# Side-chain substitutions in a minibinder against a DksA C4-type domain protein

The target was a DksA C4-type domain-containing protein from an Acidobacteriota bacterium, possibly a single domain of it.

Target sequence: MKKKPSRDPIAAFEREARATTRVGVGSRCVECGEDRPLALIPGTNPRICANCQREQLGRLPFDDHHPAGEANDSTTIPTPVNDHRARLSPQQYEWPSKTCVNPDSSPVRAGAARVRGYCETNDYLVCALLIPNAEMLETLDEHLEKRLGPKWWVGTEMERFAPKRKPKRAGA

The site was largely helical. It offered a hydrophobic surface that included Leu129, Met136, Leu140, Leu144 and Phe161, polar side chains such as His143 and Arg147, and a neighboring region of strands and loops.

The starting binder, 63 residues long: MRKYDKQADKMSTEELIFIAFMLVLVNNPDSLEEVKELKPDDQTPAQYSISVMTKANYYMSKS

Computed backbone of the complex, before any changes:
């Protein structure tokens, strides 16, 4: 069976080049250092990214990302606006157009979009959220232990989450 | 030298405990009924858990 053609790699390169031109070659956010062109706001001086612009306006810097695309599934997750614009939305540009746009509202094309989109979104979440979540917890535990001593969580509401000791397994 | 140490040093003990509690809560399957009570009406439990983790990561990543 012949593999379906992927999206045109020349067109993908040209989209990235146009994004770079809109914000200037080598541009980066003066506040946080973000340098992905799709995350930068054209016309700003000094140059600022979408995350930092939201913060300057007193807003949280999150978009509602549709993993399967808005045409296919109304489900969203909150995603940092920089990552939404510079990673997750561009990944959807690589889908077959009929899957992404789904002009016939086909449930089979919506199913394909869900598979593609949840795979891409879950890969992002693993790297950008779940593994960092473990690192955050490890950091928090170490800081709390330094301030409060060993077993700082005893006597707090967190105690109920302490792992239960299992009986030793009978030997073979 | 860890990614989150700089922000954690600036946080109060109460903030550290609260974020640790919320992250443990949303990742524990035994807490599902409590998560359902806490989440906004327009979110599923999974969407709420992602939102909590995303906001915690954003806050803990500030310099």
């Amino acid at each position: 069976m012949k593999k379906k053609p992927s999206r045109d790699p020349i067109a993908a390169f040209e989209r990235e080049a146009r994004a770079t031109t809109r914000v200037g070659v080598g541009s980066r956010c003066v506040e946080c250092g973000e340098d992905r062109p799709l995350a930068l706001i054209p016309g700003t001086n000094p140059r600022i990214c979408a995350n930092c612009q939201r913060e300057q306006l007193g807003r949280l810097p999150f978009d509602d990302h549709h993993p399967a695309g808005e045409a296919n599934d109304s489900t969203t997750i909150p995603t940092p606006v920089n990552d939404h614009r510079a990673r997750l939305s561009p990944q959807q540009y690589e889908w077959p157009s009929k899957t992404c746009v789904n002009p016939d509202s086909s449930p089979v094309r919506a199913g394909a979009a869900r598979v593609r989109g949840y795979c891409e979104t879950n890969d992002y979440l693993v790297c950008a959220l779940l593994i960092p979540n473990a690192e955050m917890l490890e950091t928090l535990d170490e800081h709390l232990e330094k301030r409060l001593g060993p077993k700082w969580w005893v006597g707090t509401e967190m105690e109920r989450f302490a792992p239960k000791r299992k009986p030793k397994r009978a030997g073979a | 030298m860890r990614k989150y140490d700089k922000q954690a040093d600036k946080m109060s003990t109460e903030e550290l405990i609260f974020i640790a509690f919320m992250l443990v809560l949303v990742n524990n399957p035994d807490s599902l009924e409590e998560v359902k009570e806490l989440k906004p009406d327009d979110q599923t439990p999974a969407q709420y858990s992602i939102s909590v983790m995303t906001k915690a990561n954003y806050y803990m990543s500030k310099s």

All structures here were modeled and all outcomes computed, so every effect on binding is a prediction, not a measurement. Each mutant was compared with the parent sequence, meaning the best design up to that point. Substitutions always refer to the binder, and they came in groups, so an outcome belongs to the whole group.

## Tyrosine 4 to serine, valine 24 to isoleucine, threonine 54 to isoleucine

This mutant was predicted to weaken binding greatly. Tyr4 had covered target Glu135, Met136 and Thr139, whereas serine reached only Thr139, with a hydrogen bond. Ile24 kept valine's partners, and Ile54 exchanged target Phe62 for Pro78, Leu125 and Leu129 while retaining Pro80. Losing the ring's broad surface may have outweighed these additions.

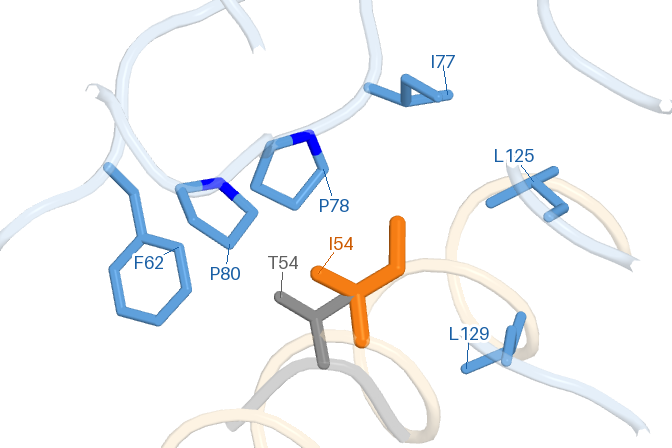
Threonine 54 to isoleucine near target Phe62, Pro80 and Leu129, with the old side chain gray, the new one orange and target residues blue. Throughout, dashed lines are the polar contacts of just the one model drawn; the text follows the consensus of the predictions, so the two can differ.

## Valine 24 to isoleucine, methionine 53 to valine, lysine 62 to histidine

The mutant underperformed in silico. Met53 had reached target Leu129, Leu130 and Asn133, but the shorter valine touched only the leucines. Ile24 added target Leu137, and His62 lost lysine's marginal contact with target Glu55. Reduced reach at position 53 was one possible cost.

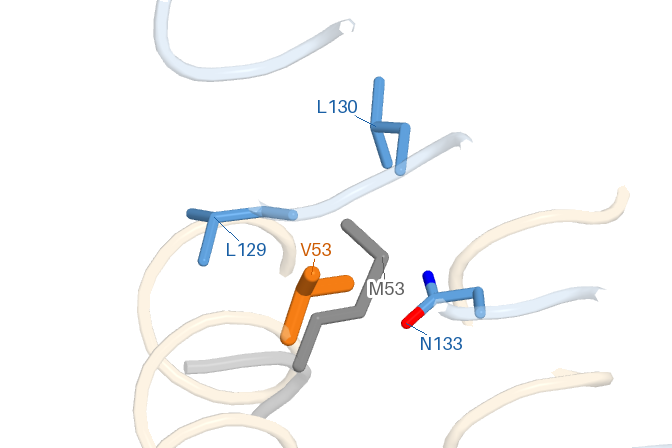
Methionine 53 to valine beside target Leu129, Leu130 and Asn133.

## Aspartate 5 to glutamine, leucine 16 to tyrosine, glutamate 34 to tyrosine

By the score, this combination was far inferior. Gln5 gave up aspartate's hydrogen bond to target His143, although Tyr16 formed one there while keeping leucine's contacts. Tyr34 replaced a salt bridge to target Arg160 with a hydrogen bond and packing. The binder's Ala8 also lost its backbone hydrogen bond to target Arg147, perhaps because the ring at 16 crowded that region.

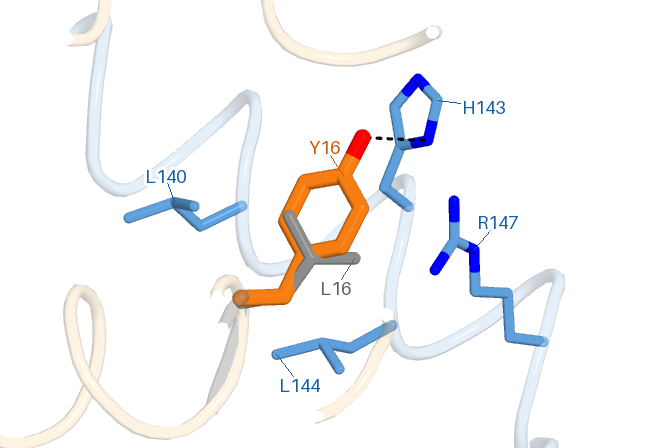
Leucine 16 to tyrosine among target Leu140, His143, Leu144 and Arg147.

## Arginine 2 to tryptophan, methionine 11 to tryptophan, methionine 53 to phenylalanine

Predicted binding was essentially unchanged, and the parent sequence stayed. Trp2 forfeited the salt bridge to target Glu142. Trp11 preserved the backbone hydrogen bond to target Arg147, and Phe53 met the same residues as methionine. The salt bridge therefore seemed dispensable, unless new contacts elsewhere compensated.

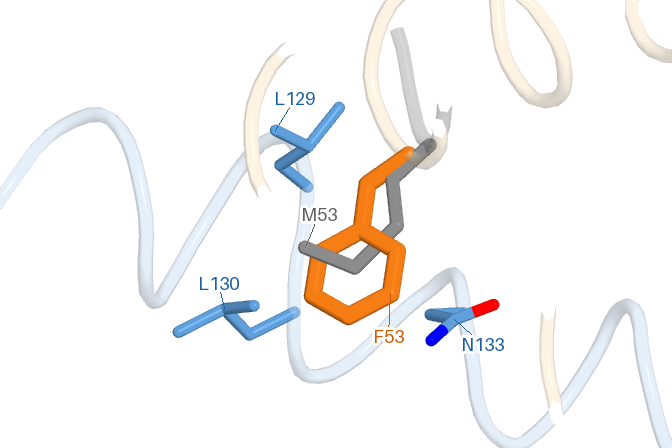
Methionine 53 to phenylalanine against target Leu129, Leu130 and Asn133.

## Aspartate 5 to alanine, glutamine 47 to glutamate, methionine 53 to leucine

This mutant scored about level with the parent sequence and was not kept. Ala5 lost the hydrogen bond to target His143, Glu47 lost the one to the target's Thr76 backbone, and Leu53 only grazed methionine's partners. The binder's Asp9 picked up a hydrogen bond to His143, which may have offset some of the loss.

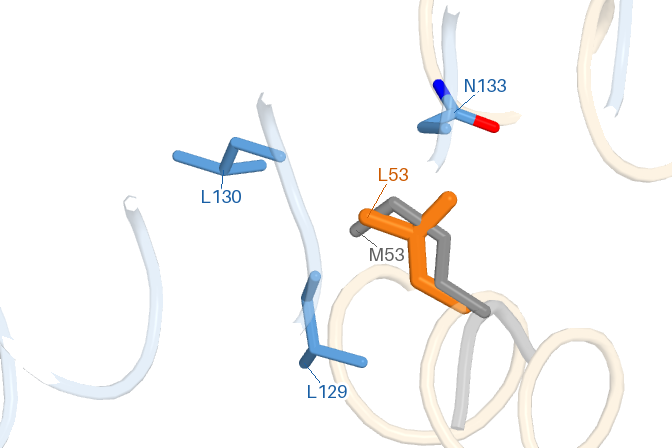
Methionine 53 to leucine near target Leu129, Leu130 and Asn133.

## Alanine 8 to glycine, methionine 11 to leucine, leucine 25 to phenylalanine

A large weakening of binding was predicted. Gly8 and Leu11 both kept their backbone hydrogen bonds to target Arg147, and Phe25 still met target Phe161. Glycine, however, lacked the methyl group that had rested on target His143, and the binder's Asp5 lost its bond to that histidine. Glycine's flexibility may also have loosened the first helix.

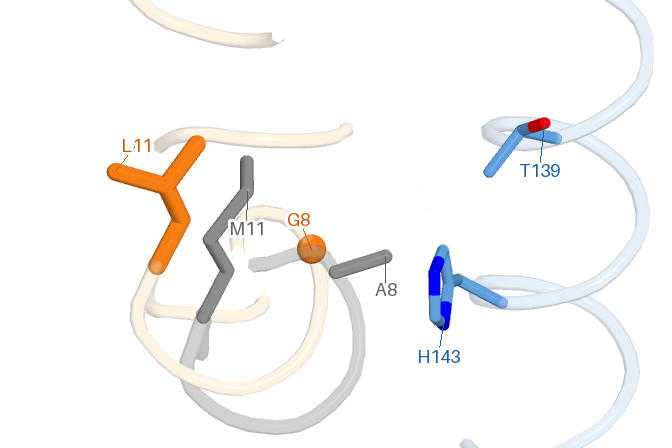
Alanine 8 to glycine and methionine 11 to leucine, with target Thr139 and His143.

## Threonine 13 to methionine, leucine 16 to phenylalanine, glutamate 34 to serine

In silico, the mutant underperformed badly. Met13 exchanged a hydrogen bond to target Arg147 for more packing, Phe16 added target His143, and Ser34 could not keep the salt bridge to target Arg160. Both aromatic replacements of Leu16 had now accompanied large declines, suggesting limited room, though both mutants had also lost that salt bridge.

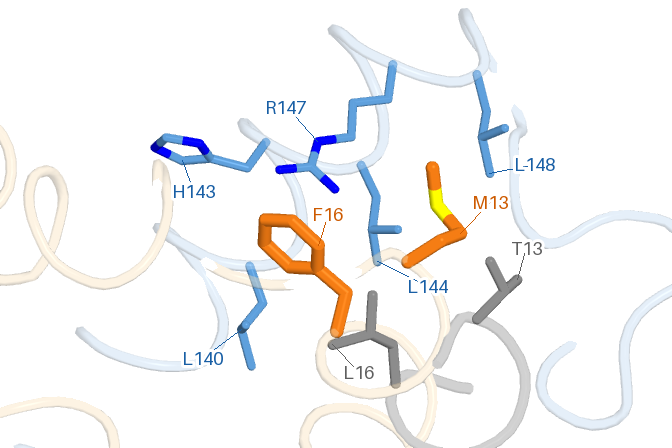
Leucine 16 to phenylalanine and threonine 13 to methionine beside target Leu140, Leu144, Arg147 and Leu148.

## Arginine 2 to serine, glutamine 47 to arginine, methionine 60 to glutamine

These substitutions proved far inferior by the score. Ser2 swapped the salt bridge to target Glu142 for a hydrogen bond to Thr139, and Arg47 found no stable partner. Gln60 left target Met136 and Leu140, which methionine had covered. Since the original bonds at 2 and 47 had been lost before without penalty, a polar amide at hydrophobic position 60 was a plausible cause.

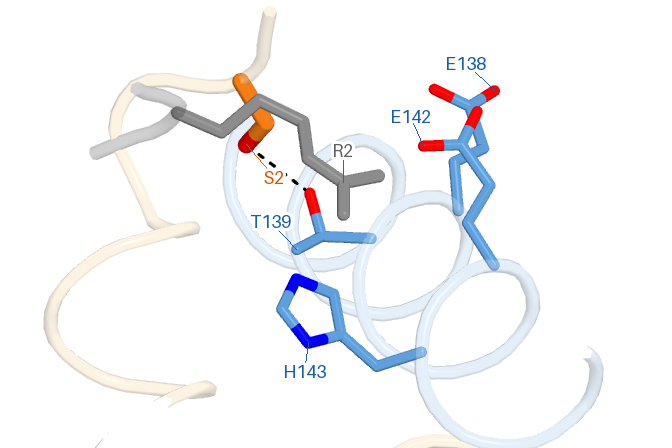
Arginine 2 to serine near target Thr139 and Glu142.

## Alanine 8 to glutamate, asparagine 27 to proline, lysine 62 to asparagine

Binding was predicted to weaken sharply. Glu8 retained alanine's contacts with target His143 and Arg147, Asn62 had no lasting partner, and Pro27 lost the hydrogen bond to target Asn133. That bond had also vanished in neutral mutants, so distortion of the second helix by proline was a likelier explanation than the missing bond.

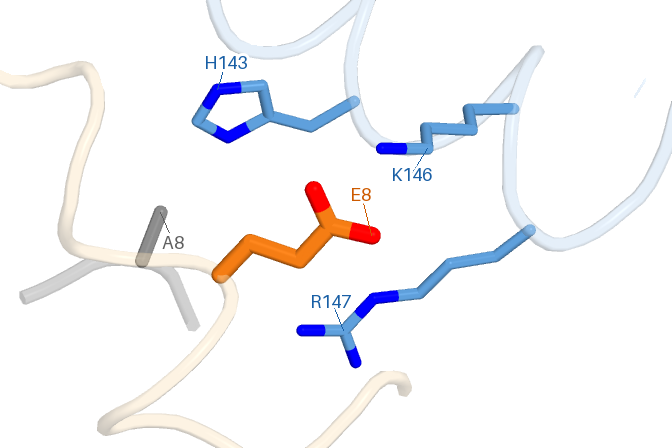
Alanine 8 to glutamate near target His143, Lys146 and Arg147, with the old binder overlaid on the new pose.

## Aspartate 42 to asparagine, threonine 54 to lysine, methionine 60 to leucine

This mutant was predicted to strengthen binding and became the parent sequence. Thr54 had touched target Phe62 and Pro80, while lysine lay along Pro80 and Leu129 and formed a salt bridge with Asp83. Its long hydrocarbon stem and charged tip appeared to suit this mixed surface. Asn42 reached the target's Leu60, where aspartate had made no regular contact, and the binder's own Leu60 kept target Met136 and Leu140 covered.

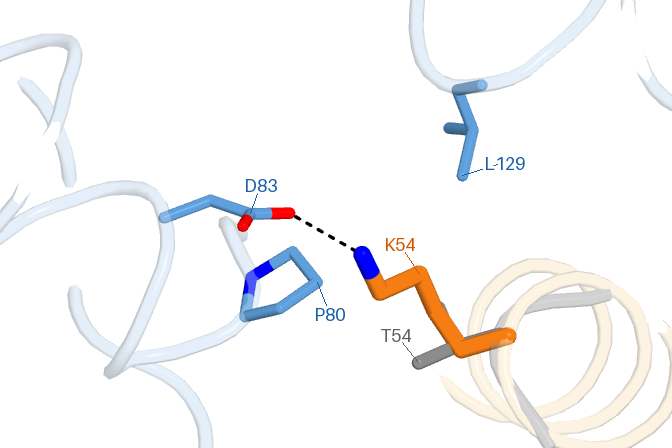
Threonine 54 to lysine with target Pro80, Asp83 and Leu129, the old binder superimposed on the new pose.

## Isoleucine 17 to leucine, glutamate 34 to arginine, isoleucine 50 to valine

The mutant performed much like the new parent sequence in silico and was set aside. Leu17 extended from target Leu144 to Leu148 and Trp152, and Val50 kept isoleucine's partners. Arg34 switched the salt bridge from target Arg160 to Glu157, so this position apparently could find a partner with either charge.

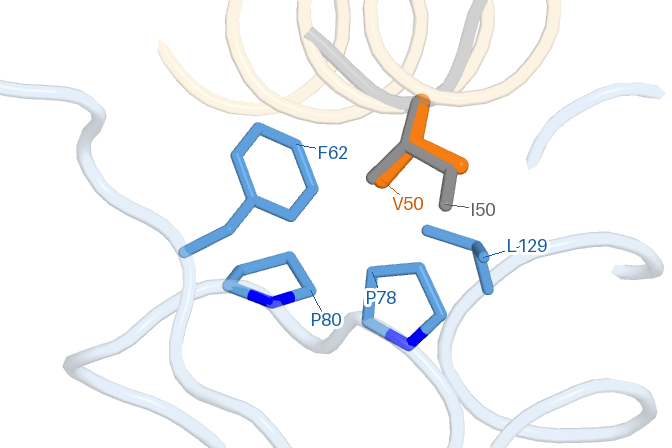
Isoleucine 50 to valine among target Phe62, Pro78, Pro80 and Leu129.

## Aspartate 5 to leucine, alanine 8 to asparagine, leucine 23 to phenylalanine

The result was far inferior by the score, and the binder could not be placed reliably. Previously, Asp5 and Ala8 had engaged target His143, and Leu23 had nestled against target Met136 and Leu137. Crowding by phenylalanine was conceivable, but no dependable contacts were available to support that idea.

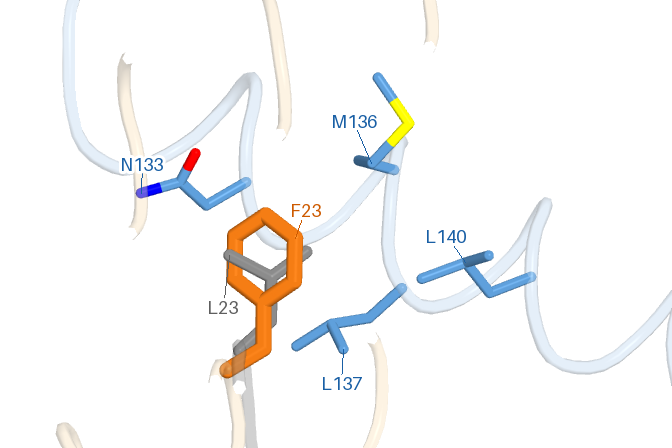
Leucine 23 to phenylalanine near target Asn133, Met136, Leu137 and Leu140.

## Phenylalanine 21 to tyrosine, leucine 25 to phenylalanine, leucine 60 to methionine

This set underperformed by a wide margin in silico. Tyr21 still met target Glu157 and Met158, Phe25 met Phe161, and Met60 met Met136 and Leu140. These unchanged partners explained little, although the binder's Gln43 and Gln47 lost their packing elsewhere. Phe25 had now appeared in two strongly disfavored mutants.

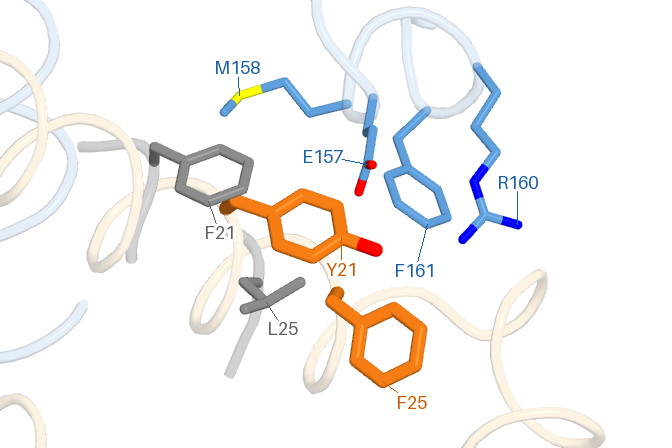
Phenylalanine 21 to tyrosine and leucine 25 to phenylalanine beside target Glu157, Met158 and Phe161.

## Serine 12 to alanine, threonine 13 to leucine, leucine 23 to serine

The substitutions were predicted to weaken binding substantially. Ala12 lost a faint contact with target Arg147, and Leu13 touched that arginine without threonine's hydrogen bond. Ser23 kept target Leu137 but lost Met136. A small polar side chain probably filled this hydrophobic spot poorly, and the binder's Asp5 and Ala8 lost their hydrogen bonds as well.

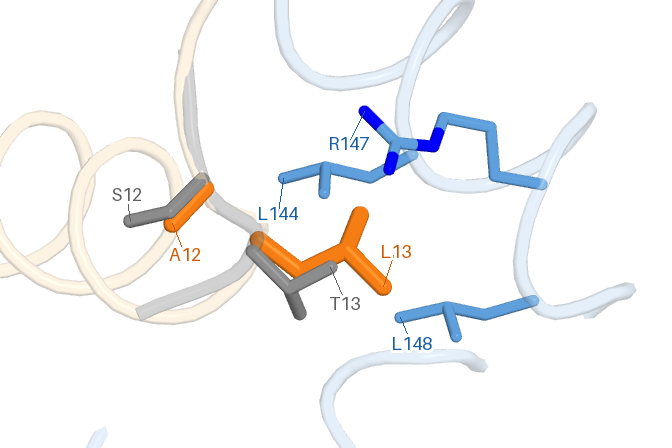
Threonine 13 to leucine and serine 12 to alanine near target Leu144, Arg147 and Leu148, with the old binder overlaid on the new pose.

## Glutamine 43 to histidine, tyrosine 58 to alanine, leucine 60 to tyrosine

The score placed this mutant below the parent sequence. His43 stayed against the target's Leu60, and Tyr60 kept target Met136 and Leu140. Ala58 no longer reached target Cys32, which tyrosine had touched. That gap, or the extra bulk at 60, may have been responsible.

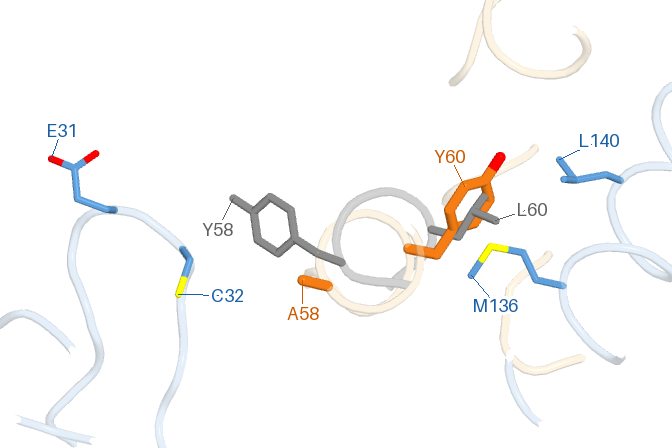
Leucine 60 to tyrosine and tyrosine 58 to alanine, with target Cys32, Met136 and Leu140.

## Threonine 13 to valine, alanine 20 to leucine, asparagine 28 to aspartate

No appreciable change in binding was predicted, so the parent sequence remained. Val13 traded the hydrogen bond to target Arg147 for contact with Leu144, and Asp28 stayed on target Phe161. Leu20 spread from target Leu140 to Leu137 and Trp152, but the binder's Leu16 lost Leu140. The added bulk seemed to redistribute packing without improving it.

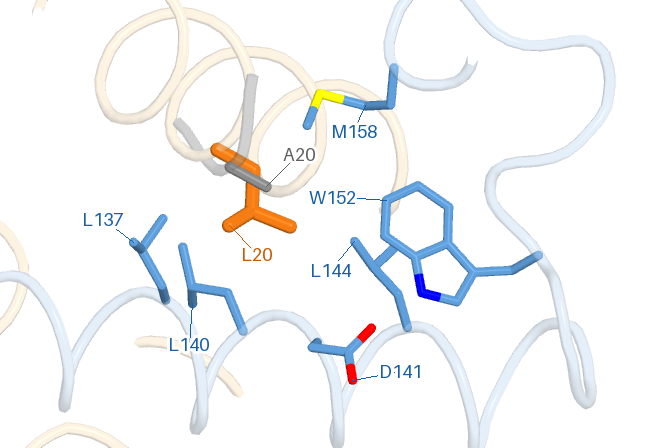
Alanine 20 to leucine among target Leu137, Leu140 and Trp152.

## Aspartate 9 to glutamate, glutamine 43 to methionine, tyrosine 58 to lysine

This mutant outperformed the parent sequence in silico and replaced it. Glu9 rested on target His143 without aspartate's hydrogen bond. Met43 offered the target's Leu60 a more hydrophobic partner than glutamine. Lys58 kept target Cys32 and may have suited the acidic surroundings, though it formed no salt bridge. The binder's Phe21 and Val24 also regained target Phe161 and Met158, respectively.

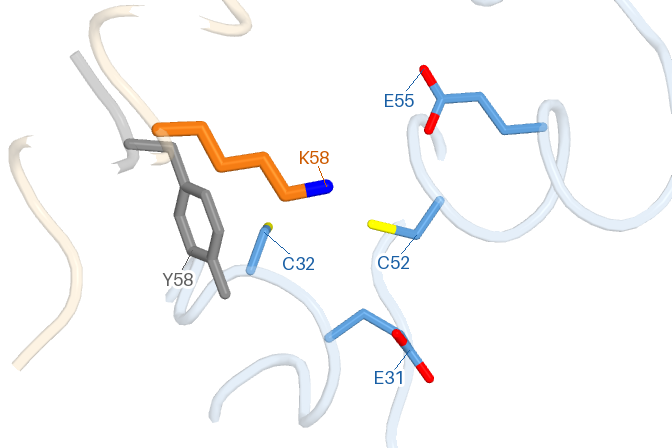
Tyrosine 58 to lysine near target Glu31, Cys32, Cys52 and Glu55.

## What the predictions favor

The last mutant was the best overall, far superior to the starting design by the score, with a confidently modeled interface. It carried Glu9, Asn42, Met43, Lys54, Lys58 and Leu60.

Final sequence: MRKYDKQAEKMSTEELIFIAFMLVLVNNPDSLEEVKELKPDNMTPAQYSISVMKKANKYLSKS

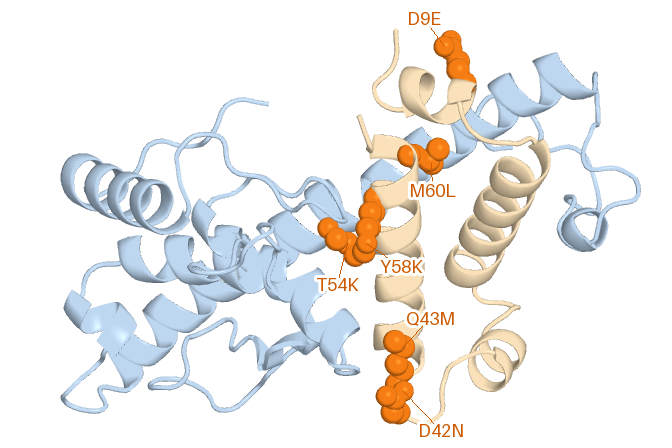
The final complex, with the target pale blue, the binder pale orange and side chains that differ from the start as orange spheres.

Although no substitution was tested alone, the predictions favored a hydrophobic center with moderately sized side chains. The binder's Leu16, Leu23 and Leu60 covered the target surface formed by Met136, Leu137, Leu140 and Leu144, while its Phe21, Val24 and Leu25 gathered around target Met158 and Phe161. On the first helix, the preferred residues were tyrosine at 4, against target Met136, and alanine at 8, beside target His143.

Toward the edges, the models favored lysine at 54 to pair with target Asp83, asparagine at 42 and methionine at 43 against the target's Leu60, and a side chain at 58 long enough to reach target Cys32. Position 34 accepted either charge, and position 53 tolerated leucine or phenylalanine.

The predictions argued against aromatic rings at 16, 23 and 25, polar residues at 23 and 60, replacement of Ala8, and proline at 27.